Designing a minibinder against a bacterial nucleotidyltransferase domain-containing protein

This site asks a binder to cover hydrophobic side chains without stranding the charges and backbone groups that lie between them. It belongs to a bacterial nucleotidyltransferase domain-containing protein and consists mainly of a helix, where leucines mix with acids and lysines, and an adjoining loop of tyrosine, leucine and proline.

Target sequence: MKYGLKDSVIESIVNVFSKHPKIERVLIYGSRAKGNYKNGSDIDLTLIGQNINMKDLNKLYLDLDELYLPYSFDISIYEKIKNIDLVDHINRIGIIIYAKSN

Starting binder: GYKIELNIYMYPENPDVLLFGAQYKVEIKDKSLAEKFRKIFEKEMDKVLKEVRKKYKILLKEEPKFVVKKYDDIYLVALTLKAYLRDKNKSN

Backbone model:
């Protein structure tokens, strides 16, 4: 179990990411990365990749929802984040949970 | 109380067609409440479709999918709707 998530849950999520060719890396941050999460905590993720847009993000949310997991996702596109405090948090705390194989 | 989550997604299937997805979900400890939430979600989903019809023509609506799935000491109860839409402002 990592980040308060069963390994099988992490594997399912990573498998979804691998089917999205624009995604190069995904980082988990927030309470689950810091270790102070609660049972109802969101899964905070940020995407790093090439030309990821809102249509790509909506497709990813739909694919993750089809896993029928008891978790809420909060997903951002790293290069589009305007809040500098959030970027600093991700840079300090973020953990890579997926990297595209080449 | 219970925290009900609604997620709404729109994805271009092709230039003329949008895939619409909507999902209500809740976590419960008492499985016997699942049918109560099913009825609540069906009613709320009808409201979502009413708003969709204001801007879009529904080309095809799939039957809503109801799921009850156990995780440790909780049950995930979800209702998911998929529909294929066309923007009413596009000419045929």
């Amino acid at each position: 179990m990592k980040y308060g998530l069963k390994d099988s849950v992490i594997e399912s999520i990573v498998n979804v990411f691998s089917k999205h060719p624009k995604i190069e890396r995904v980082l988990i941050y927030g309470s689950r990365a810091k270790g102070n999460y609660k049972n109802g905590s969101d899964i905070d993720l940020t995407l790093i990749g090439q030309n990821i847009n809102m249509k790509d993000l909506n497709k990813l949310y739909l694919d993750l929802d089809e896993l029928y997991l008891p978790y809420s996702f909060d997903i951002s596109i790293y290069e589009k984040i305007k809040n500098i405090d959030l970027v600093d948090h991700i840079n300090r705390i973020g953990i890579i949970i997926y990297a595209k194989s080449n | 109380g219970y925290k009900i989550e609604l997620n709404i997604y729109m994805y271009p299937e092709n230039p003329d067609v949008l895939l619409f997805g909507a999902q209500y979900k809740v976590e419960i400890k008492d499985k016997s409440l699942a049918e109560k939430f099913r009825k609540i979600f069906e009613k709320e989903m009808d409201k979502v479709l009413k708003e969709v019809r204001k801007k879009y023509k529904i080309l095809l609506k799939e039957e809503p999918k109801f799921v009850v799935k156990k995780y440790d000491d909780i049950y995930l109860v979800a209702l998911t709707l998929k529909a294929y839409l066309r923007d009413k402002n596009k000419s045929n």

The 92-residue binder meets the site with its beta strands. All structures here are computed, and every verdict on binding comes from a prediction about the interface, not from a measurement. Each design is built on and compared with the best one so far, called the reference.

1. The change is E27L, on binder strand 2, where the glutamate rests against target P70. Predicted binding is improved, and L27 enters the reference. Leucine touches the same proline, and a nonpolar side chain probably suits that ring better than a carboxylate does. The predicted gain comes even though binder M10, Y71 and D72 lose their contacts with target N58, L69 and K6, respectively.

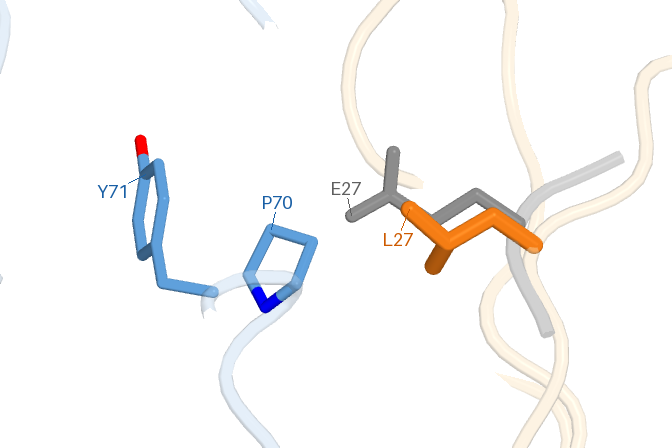
E27L beside target P70 and Y71, with the old side chain gray, the new one orange and the target residues blue. Each close-up shows one of several predicted models, with close polar atoms joined by dashes; the discussion ignores those that don't recur across predictions.

2. Y9R replaces a strand 1 tyrosine that lies against target Y61, L62 and D65 and hydrogen bonds to the aspartate. The result is a predicted gain, so R9 is kept. Arginine still covers Y61 and L62 but forms a salt bridge with D65, which likely makes it the better match for this partly greasy, partly acidic patch. Binder M10 and D72 also recover their contacts.

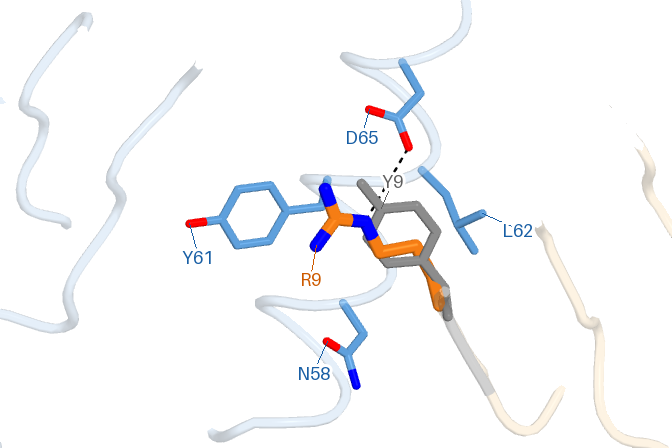
Y9R facing target N58, Y61, L62 and D65.

3. This design combines Y11W, K25Y and T80W. In the reference, binder Y11 lies against target K55 and K59, K25 hydrogen bonds to the backbone of target L69 and Y71, and T80 grazes target Y68. Predicted binding is far weaker, and the reference stands. No reliable bound arrangement emerges. Lost backbone bonds or crowding by larger rings could be responsible, but the three changes cannot be separated.

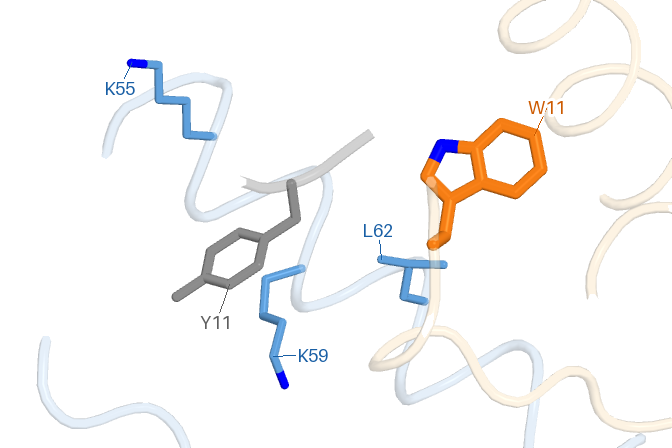
Y11W overlaid on the reference pose, near target K55, K59 and L62.

4. On strand 4, K69W replaces a lysine that only brushes target L67 and Y68. The change is predicted to impair binding and is dropped. Tryptophan does settle against Y68, so the contacts do not explain the result. An added aromatic contact is not necessarily a net benefit.

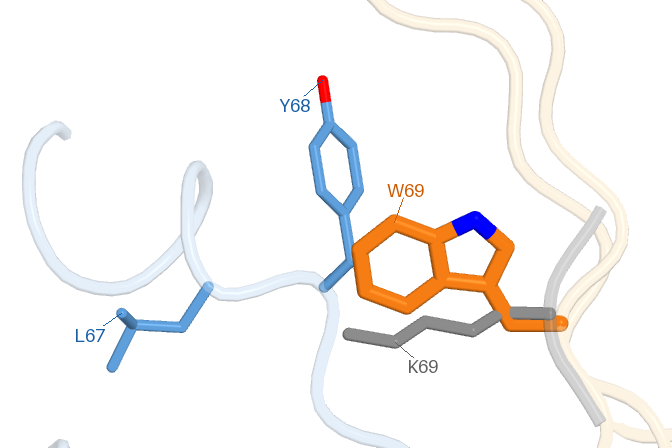
K69W next to target L67 and Y68.

5. V67A shortens a strand 4 side chain that sits against target Y68. Predicted binding is reduced, so valine stays. Alanine still reaches the tyrosine, and binder K69 now leans on it too. Valine plausibly gives the ring more nonpolar surface, and its branched shape generally suits a beta strand better.

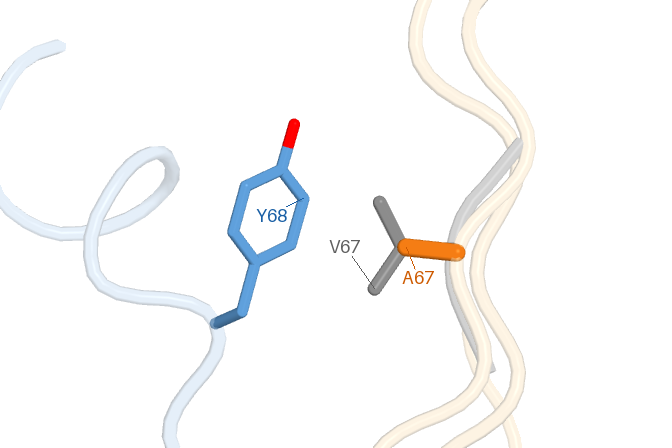
V67A alongside target Y68.

6. With L27M, the leucine covering target P70 becomes methionine. This brings a predicted loss, and L27 remains. Methionine also touches the proline, and binder A78 picks up a contact with target Y68, so no missing contact accounts for it. Perhaps the more flexible side chain costs more to hold in place.

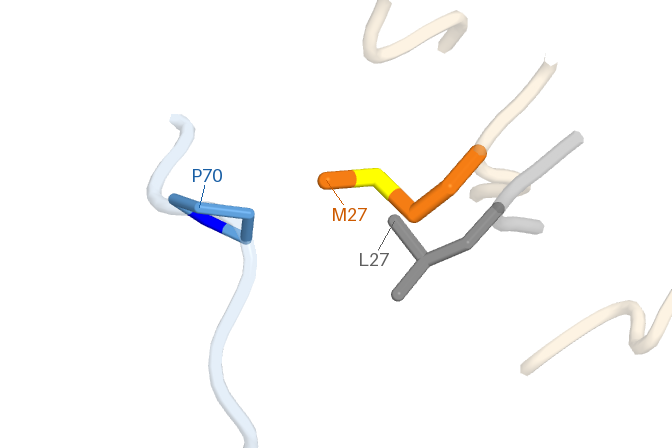
L27M at target P70.

7. R9V, M10E and Y11F alter consecutive strand 1 residues. Binder R9 pairs with target D65 and covers Y61 and L62, the M10 backbone hydrogen bonds to target N58, and Y11 meets target K55 and K59. There is a large predicted loss, and none of the changes is kept. The binder cannot be placed with confidence. Removing the salt bridge while adding an acid nearby is a possible cause, though no single change is isolated.

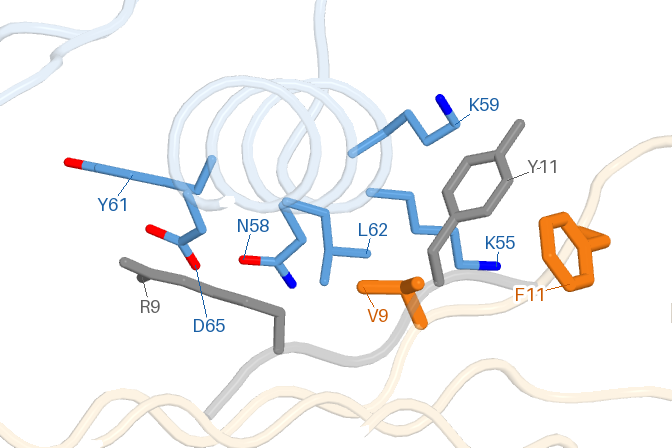
R9V and Y11F superimposed on the reference pose, with target K55, N58, K59, Y61, L62 and D65.

8. Y71V acts on the binder's strand 4 tyrosine, which touches target P70 and hydrogen bonds to the backbone of target Y68. Predicted binding is weaker, leaving the reference as it is. Valine keeps the proline contact but has no hydroxyl to offer. Binder K69 bonds to that backbone instead and A78 contacts target Y68, apparently without making up the difference.

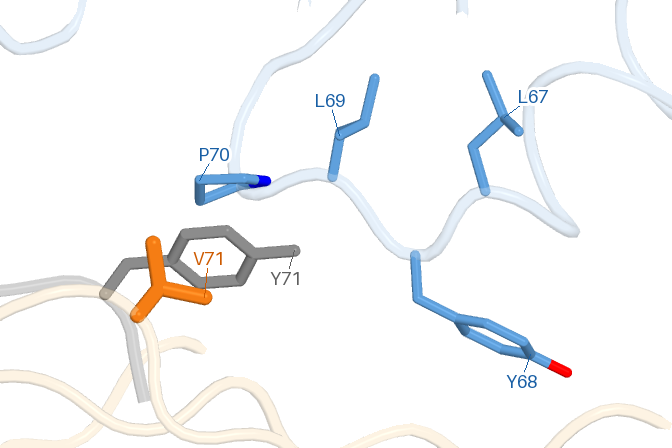
Binder Y71V near target L67, Y68, L69 and P70.

9. R9W exchanges the arginine that spans target Y61, L62 and D65 for tryptophan. Predicted binding is sharply reduced, and R9 stays. Tryptophan touches all three residues and hydrogen bonds to D65, while binder A78 gains a contact with target Y68. However, the salt bridge is gone, as is the bond from binder Q23 to the D65 backbone. Charge seems to matter here, and the bulky ring may also disturb its neighbors.

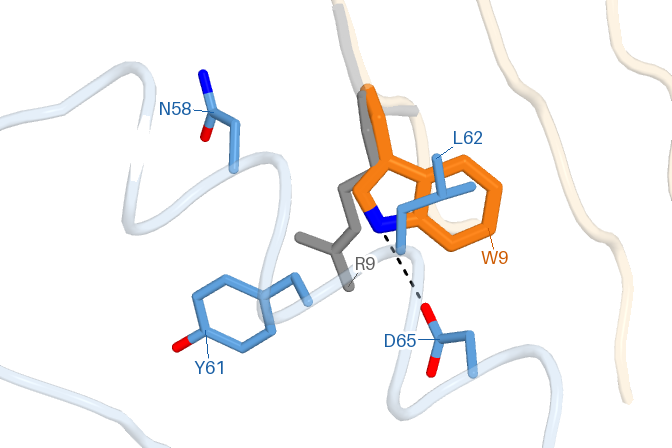
R9W opposite target N58, Y61, L62 and D65.

10. On strand 5, L76F enlarges a leucine nestled against target Y68, L69 and P70. A predicted loss follows, so leucine is retained. Phenylalanine meets the same residues, but contacts shift elsewhere. Binder M10, Y11 and K25 lose their links to target N58, K59 and L69, respectively, and binder E62 approaches the like-charged target E66. Binder E13 gains a salt bridge to target K55, and K69 a bond to the backbone of target L67. The larger ring may be nudging the whole sheet into a poorer fit.

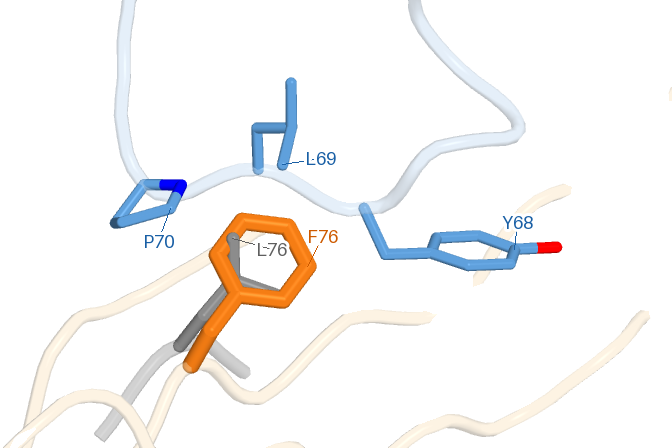
L76F against target Y68, L69 and P70.

11. K25S replaces the strand 2 lysine that hydrogen bonds to the backbone of target L69 and Y71. It is predicted to impair binding severely and is not carried forward. The prediction gives no dependable complex to inspect. Serine is probably too short to reach that backbone, and since this is a lone change, it points to position 25 as an anchor in this reference.

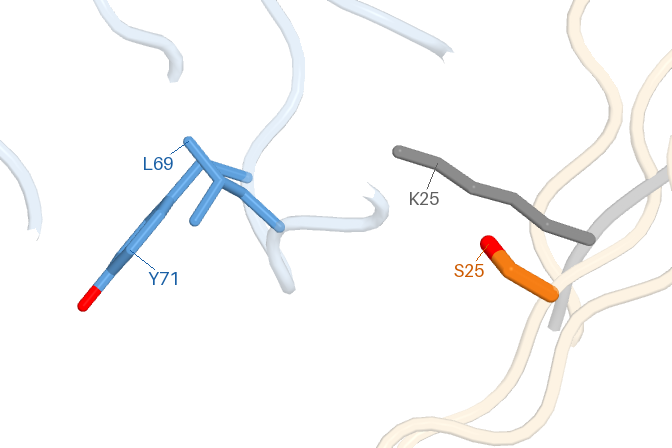
K25S with target L69 and Y71.

12. K25R and T80S come together, changing the same backbone-binding lysine and the strand 5 threonine that skims target Y68. Predicted binding is stronger, and both join the reference. R25 bonds to the backbone of target L69 alone, while S80 touches and hydrogen bonds to target Y68. Binder Q23 and A78 also close in on that tyrosine and K69 bonds to the backbone of target L67, though L76 leaves target L69. A snugger fit around Y68 is a likely reason, but the credit belongs to the pair.

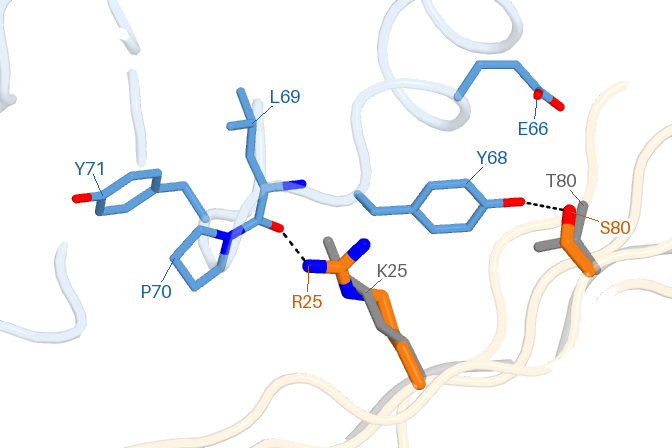
K25R and T80S along target E66, Y68, L69, P70 and Y71.

13. Y11E puts an acid in place of the strand 1 tyrosine lying on target K55 and K59. Predicted binding is reduced, and Y11 is kept. Glutamate touches only K59 and forms no salt bridge. Lysines have long hydrocarbon stems, and these two may be better served by a broad ring than by an opposite charge.

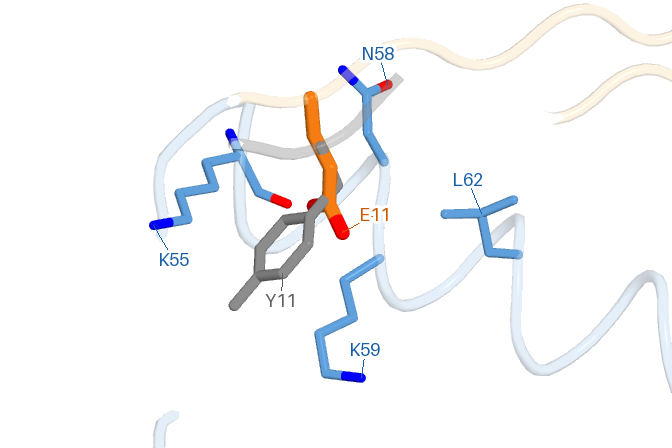
Y11E near target K55, N58, K59 and L62.

14. R25I swaps out the arginine bonded to the backbone of target L69. The outcome is a predicted loss, so R25 remains. Isoleucine makes no lasting contact with the target, and its side chain cannot donate a hydrogen bond, which likely explains the result. Elsewhere, binder L76 gains contacts with target L69 and P70, while L19 loses target L62.

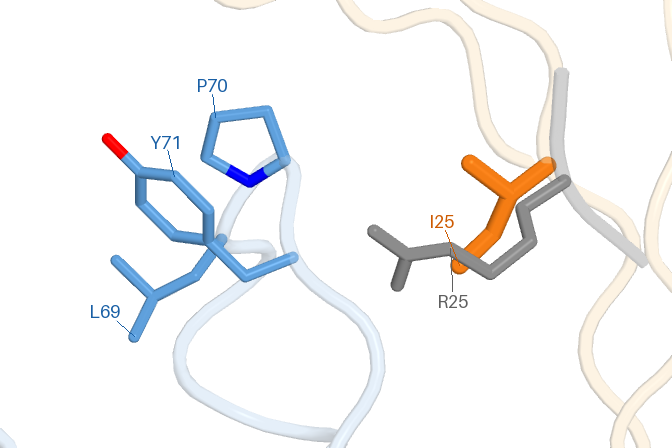
R25I beside target L69, P70 and Y71.

15. This design carries E5G, L19V and K82R, on strands 1, 2 and 5. Beforehand, binder E5 hydrogen bonds to target S72, L19 rests on target L62, and K82 forms a salt bridge with target E66. Together they are predicted to improve binding, and all three are adopted. G5 has no persistent contact, V19 hardly reaches L62, and R82 keeps the salt bridge. Binder N7 now touches and hydrogen bonds to target D65. That bond or the arginine's geometry may outweigh the lost contacts, but the individual contributions are unknown.

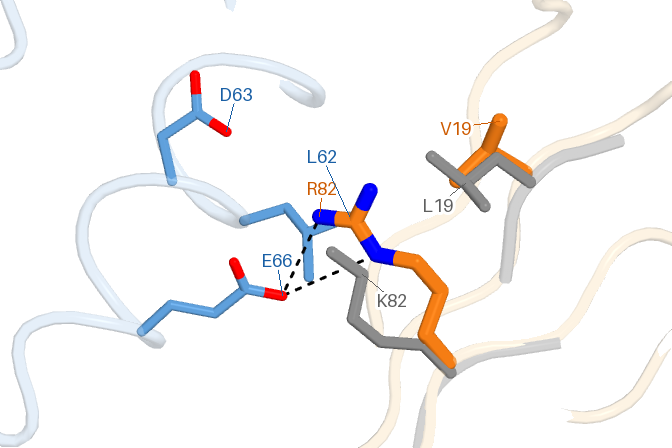
K82R and L19V with target L62, D63 and E66.

16. R9Y, V67W and Y71A change the arginine paired with target D65, the valine against target Y68, and the binder tyrosine that meets target P70 and the Y68 backbone. Predicted binding is much weaker, and the reference holds. No trustworthy placement of the binder results. Designs 2 and 8 suggest costs for giving up R9 and binder Y71, and tryptophan might crowd Y68, but the blame cannot be divided.

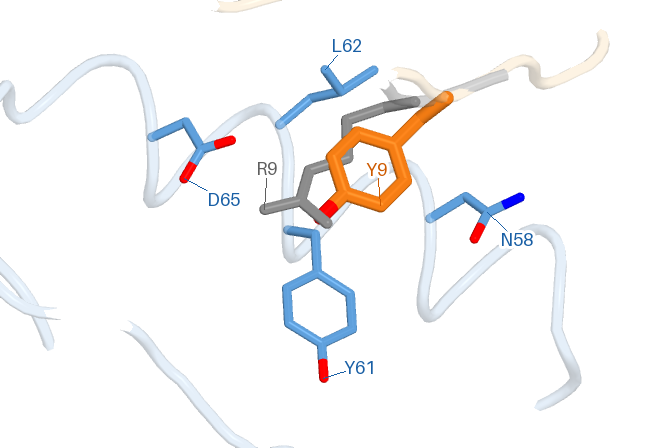
R9Y laid onto the reference pose, facing target N58, Y61, L62 and D65.

The best of the series is design 15, which carries E5G, Y9R, L19V, K25R, E27L, T80S and K82R. Its predicted binding is far stronger than that of the starting binder, and its interface is modelled with confidence.

Final sequence: GYKIGLNIRMYPENPDVLVFGAQYRVLIKDKSLAEKFRKIFEKEMDKVLKEVRKKYKILLKEEPKFVVKKYDDIYLVALSLRAYLRDKNKSN

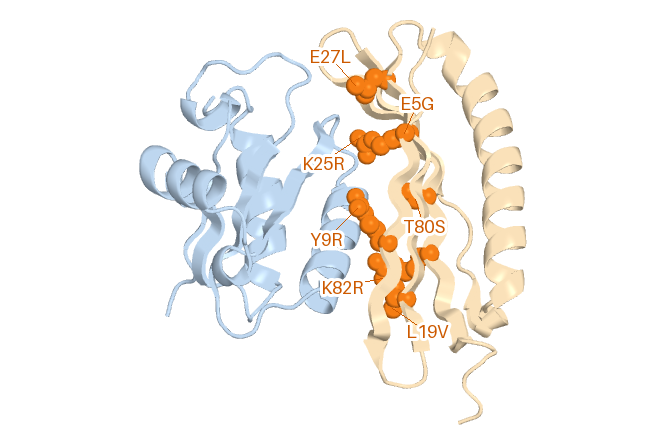
The whole final complex, with the target pale blue, the binder pale orange and the side chains that differ from the start as orange spheres.

Along the target helix, the predictions favor arginine at binder position 9, where it both covers target Y61 and L62 and pairs with D65. They prefer tyrosine to glutamate at position 11, against target K55 and K59. The best design also has N7 and Q23 bonding to target D65 and a positive charge at 82 facing target E66, although none of these is tested alone.

At the target loop, the predictions favor hydrogen bond donors long enough to reach the backbone: lysine or arginine at binder position 25 and tyrosine at 71. Around target Y68 and P70 they favor medium-sized aliphatic side chains, namely binder L27, V67 and L76, with S80 supported only in combination with R25. They argue against shortening the backbone-binding residues, trimming V67, or placing acids at 11 or 27. Larger aromatic rings at 9, 69 and 76 are also best avoided, since each touches the target yet lowers predicted binding.